Scientist: How does a minibinder hold a site where greasy side chains lie beside charged ones and an exposed stretch of backbone? The target is an SCP2 domain-containing protein from Mucorales.

Target sequence: MSSESPQLVSNLLLPELERQLTEDQNLWPNVKGLFIVTVTKKKKAAAIWYLLLQGKDIMPLITSSEEDARSGVKGKIRTVKVQVDDADLLNFITGGMTGVKAYMTGKIKVRGDLLLAQRLEEVFEKLGGRERAIEFIKNNEQALAMTNKSKL

Starting binder: SIAKEQEDALVMMIFAQKFLKQVEASLAKQFKGEPLEGEDYFEVEESDLEEFQQKLDKIAKLDLPEFQKKFLASLQKTLAGHKAKLKKVQAQ

Colleague: All structures and outcomes here are model predictions rather than measurements. The binder's first two helices cover target Val100, Tyr103, Met104, Leu114 and Leu115, while the acidic loop between them meets target Lys76, Arg78, Lys81 and Arg111. We compare each mutant with the reference, the best design so far.

Scientist: Should I expect F42S/E43R to leave binding intact, or change it?

Colleague: Expect a change for the worse. In the reference loop, Phe42 rests against target Arg78 and Asp113, while Glu43 pairs with target Lys76 and makes a backbone hydrogen bond to Arg78. The mutant cannot be placed reliably. Losing the ring and bringing a positive charge toward basic residues could both hurt.

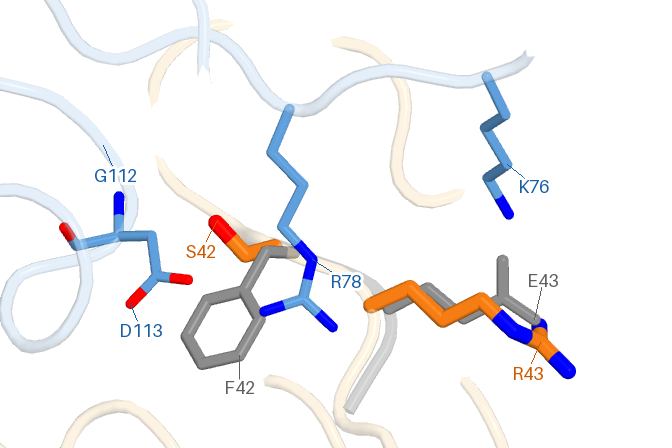
F42S/E43R laid onto the reference pose, with old side chains gray, new ones orange, and target Lys76, Arg78 and Asp113 blue. The close-ups each come from a single predicted structure, whose polar contacts are dashed; the text follows the consensus of the predictions, so the two can differ.

Scientist: What does E7W/E43D do to binding?

Colleague: It weakens predicted binding. Binder Glu7, in the first helix, only grazes target Lys101, and the mutant's pose is too uncertain to read. The shorter Asp43 might struggle to reach target Lys76, but the bulky tryptophan could also be responsible.

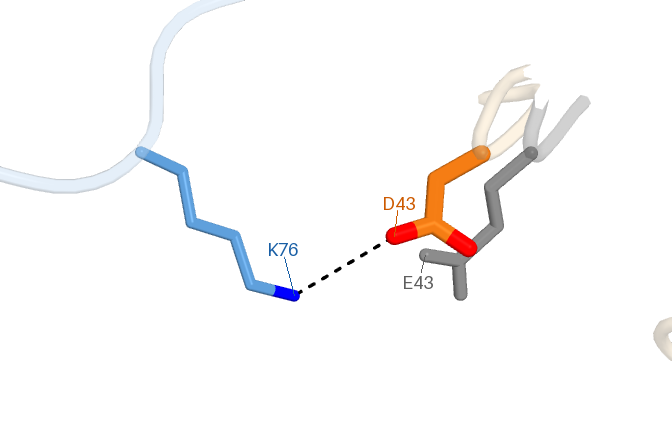
E43D beside target Lys76.

Scientist: Is the K4L mutant predicted to bind more strongly?

Colleague: No, it appears comparable, so the reference stays. Lys4, in the binder's first helix, sits near the likewise positive target Lys101. Leucine removes that charge but finds no lasting contact, suggesting the repulsion costs little.

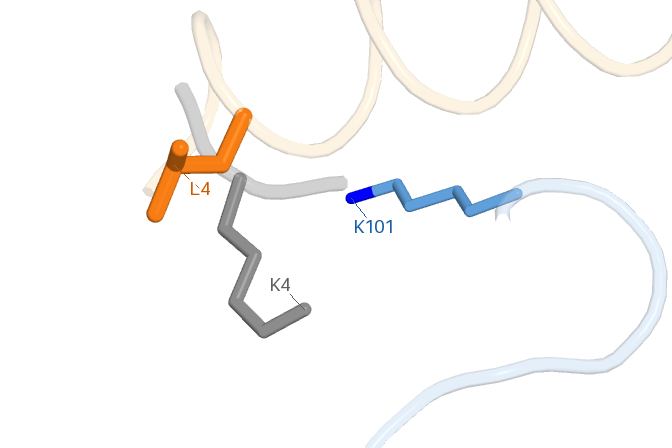
K4L beside target Lys101.

Scientist: Would I14M tighten or loosen the grip?

Colleague: Tighten it greatly, by prediction, and this becomes the reference. Both side chains lie against target Met104 from the first helix. Methionine is longer, unbranched and more flexible, so it may fit that surface better. Binder Asp40 also gains a hydrogen bond to the backbone of target Gly112, though the contacts hardly explain so large a gain.

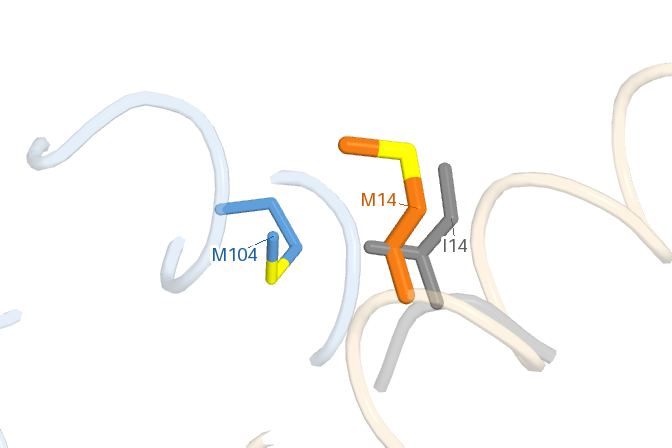
I14M beside target Met104.

Scientist: Should I expect F15N/F19M to change binding?

Colleague: Yes, for the worse in the model. In the first helix, Phe15 touches target Val100, Tyr103, Leu114 and Gln118. Asparagine keeps the first two and adds Met104. Binder Met19 reaches target Leu114 and Gln118 as well as Phe19's partner, Leu115, but binder Lys18 leaves target Tyr103 and Met104. A polar amide may suit this greasy patch poorly, though neither swap is isolated.

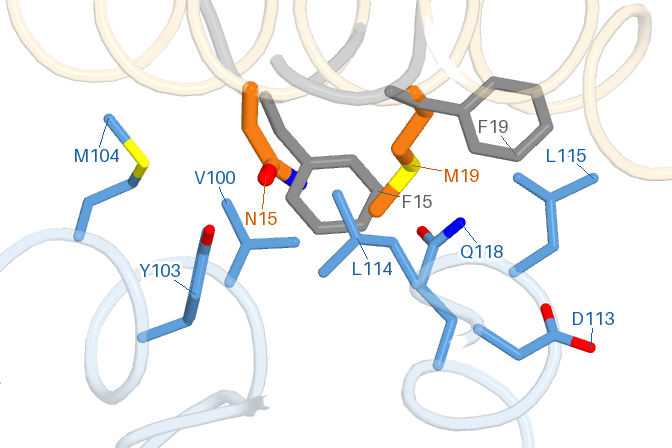
F15N/F19M with target Val100, Tyr103, Met104, Leu114, Leu115 and Gln118.

Scientist: What does E51T/K55N do to binding?

Colleague: It is predicted to weaken it. In the second helix, Glu51 and Lys55 both lean on target Leu115, and Glu51 forms a salt bridge with target Arg119. Neither replacement keeps a steady contact, probably because both are too short.

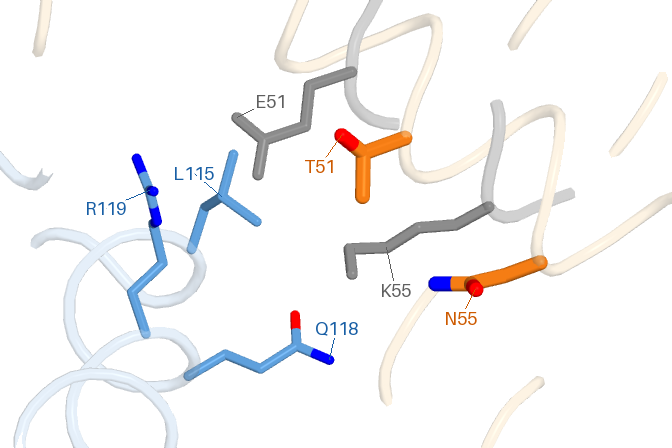
E51T/K55N with target Leu115, Gln118 and Arg119.

Scientist: Is F15M predicted to bind more strongly?

Colleague: No, about equally, so Phe15 stays. Methionine keeps target Val100 and Tyr103 but gives up Leu114 and Gln118, while binder Val11 picks up Val100. A flexible hydrophobic side chain can apparently stand in for the ring.

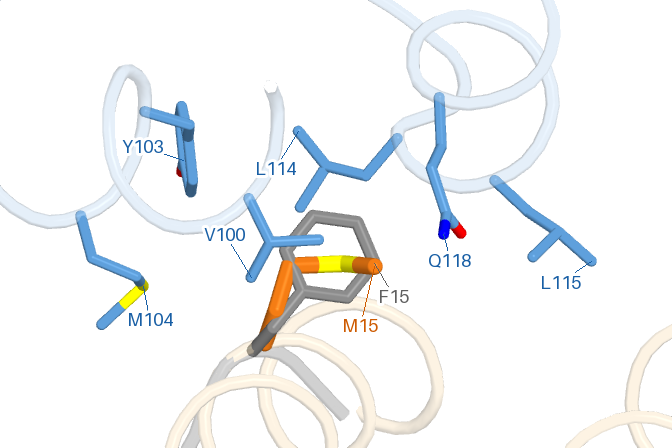
F15M with target Val100, Tyr103, Leu114 and Gln118.

Scientist: Would E45Y tighten or loosen the grip?

Colleague: Loosen it, the model says. At this loop position, either residue only brushes target Arg78, so direct contacts explain little. However, binder Asp40 and Glu43 lose their hydrogen bonds to target Gly112 and Arg78 respectively, hinting that tyrosine unsettles the loop.

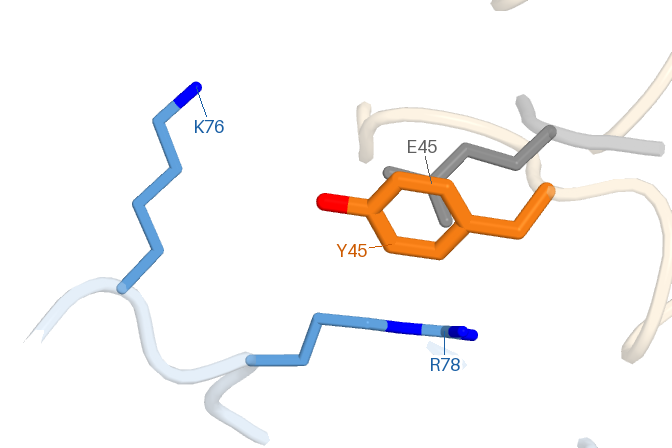
E45Y with target Lys76 and Arg78.

Scientist: Should I expect F52V to leave binding intact, or change it?

Colleague: Expect a change for the better, making this the reference. From the second helix, valine touches target Leu115 just as phenylalanine does. The smaller side chain may fit more comfortably, but the contacts show no clear cause.

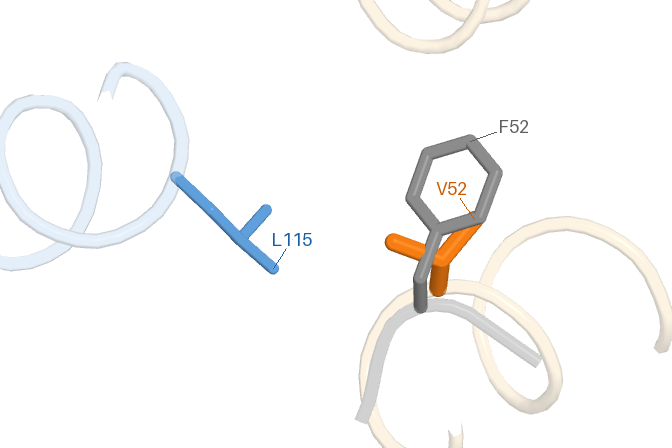
F52V beside target Leu115.

Scientist: What does Q22V do to binding?

Colleague: It sharply weakens predicted binding. Gln22, in the first helix, hydrogen-bonds to the backbone of target Gly112 and Leu114 and nestles against Leu114. Valine merely skims Gly112, and its side chain cannot form those bonds, probably leaving backbone groups unsatisfied. A new contact between binder Phe19 and target Leu114 does not compensate.

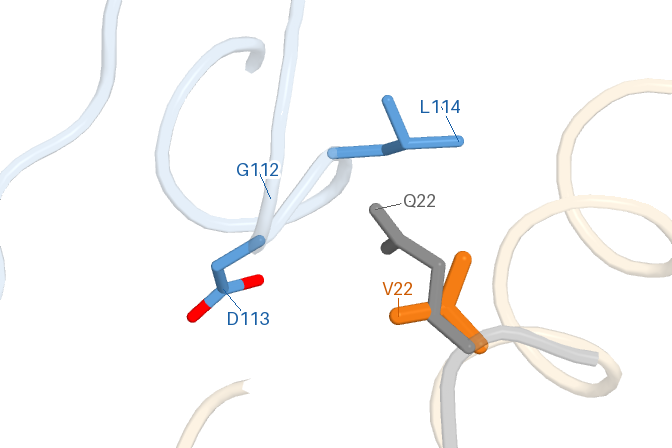
Q22V with target Gly112, Asp113 and Leu114.

Scientist: Is F19Y/K55F predicted to bind more strongly?

Colleague: Yes, it appears to, and it becomes the reference. Binder Tyr19 retains the contact with target Leu115. So does Phe55, which trades lysine's hydrogen bond to target Gln118 for packing against Val100. Binder Phe15 now reaches Leu115 too. Fuller coverage of the hydrophobic patch is a plausible reason, though the credit belongs to the pair.

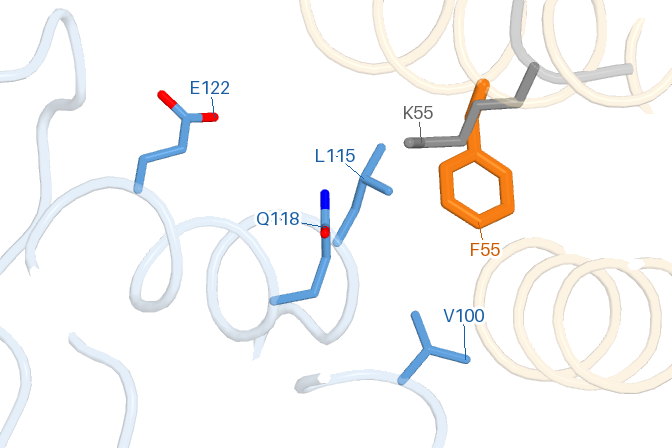
K55F with target Val100, Leu115, Gln118 and Glu122.

Scientist: Would A16L/D40N tighten or loosen the grip?

Colleague: Neither, by prediction, so the reference stands. In the first helix, Ala16 has no stable target contact, and leucine scarcely reaches target Leu115. In the loop, Asn40 loses aspartate's salt bridge with target Arg111 but keeps the hydrogen bond to the Gly112 backbone.

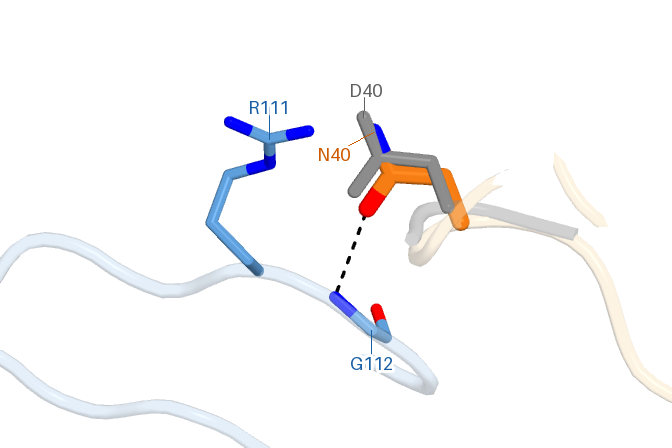
D40N with target Arg111 and Gly112.

Scientist: Should I expect D40N alone to leave binding intact?

Colleague: Yes, intact in the model, and it is not carried forward. Again the bridge to target Arg111 goes and the bond to Gly112 stays. The charge may be dispensable because binder Glu39 also pairs with that arginine.

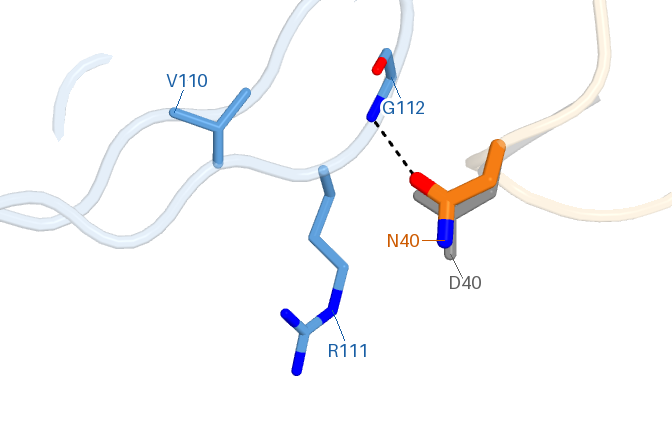
D40N with target Val110, Arg111 and Gly112.

Scientist: What does K18A/D40N do to binding?

Colleague: Nothing notable; predicted binding holds steady, as does the reference. Binder Asn40 behaves as before. In the first helix, Lys18 lies across target Tyr103 and Met104, whereas alanine only grazes Leu114, so that packing seems to contribute little.

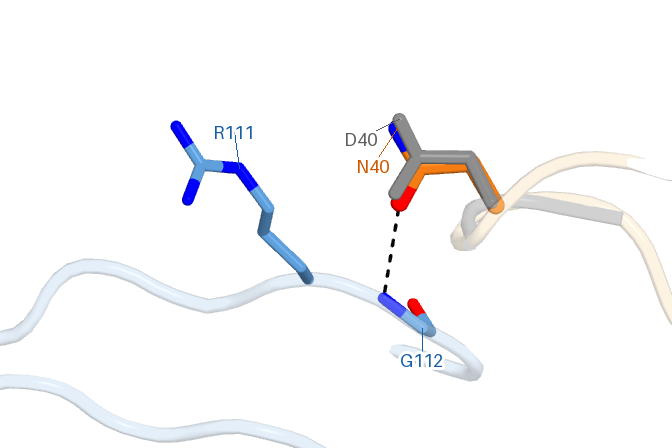
D40N beside target Arg111 and Gly112.

Scientist: Is M14I/E51I predicted to bind more strongly?

Colleague: No, it appears to bind more weakly. Binder Ile51 exchanges the salt bridge with target Arg119 for contact with Leu115. Binder Ile14 still touches target Met104, but binder Val11 and Phe15 lose that residue, and Lys18 loses target Tyr103. Undoing the favorable methionine swap probably hurts, and the lost bridge may too.

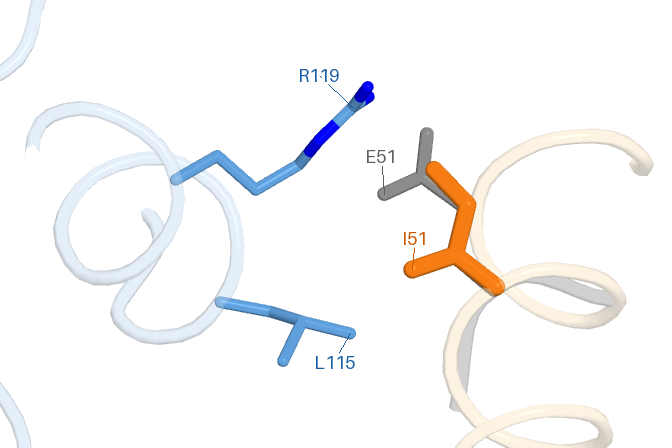
E51I with target Leu115 and Arg119.

Scientist: Which design comes out best overall?

Colleague: The one carrying I14M/F19Y/F52V/K55F, with a confidently modelled interface and far better predicted binding than the start.

Its sequence: SIAKEQEDALVMMMFAQKYLKQVEASLAKQFKGEPLEGEDYFEVEESDLEEVQQFLDKIAKLDLPEFQKKFLASLQKTLAGHKAKLKKVQAQ

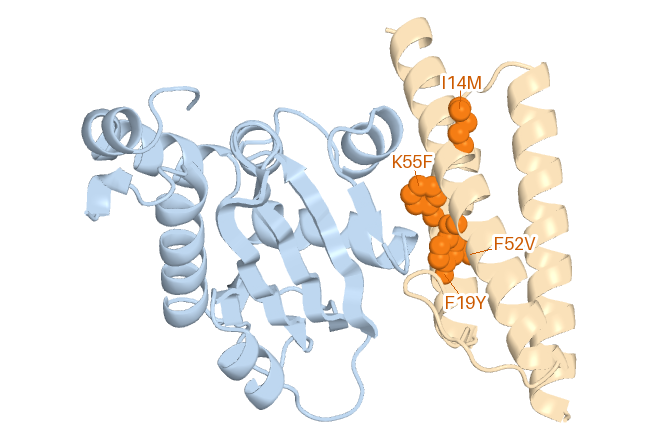
The whole final complex, with the target pale blue, the binder pale orange, and side chains that differ from the start as orange spheres.

Scientist: So what does this target want from a binder?

Colleague: The predictions favor well-fitted hydrophobic cover over target Val100, Met104 and Leu115. On the binder, that means methionine at 14, phenylalanine or methionine at 15, valine rather than phenylalanine at 52, and Tyr19 together with Phe55. Beside that patch, they strongly favor binder Gln22 over valine, apparently for its hydrogen bonds to the target backbone.

They also favor keeping binder Phe42, Glu43 and Glu45 by target Lys76 and Arg78, and binder Glu51 by target Arg119, although only Glu45 is changed on its own. Binder Lys4, Lys18 and the charge at 40 appear negotiable. Avoid removing the hydrogen bonds at 22 or returning to isoleucine at 14, and be wary of short polar residues at 15, 51 and 55.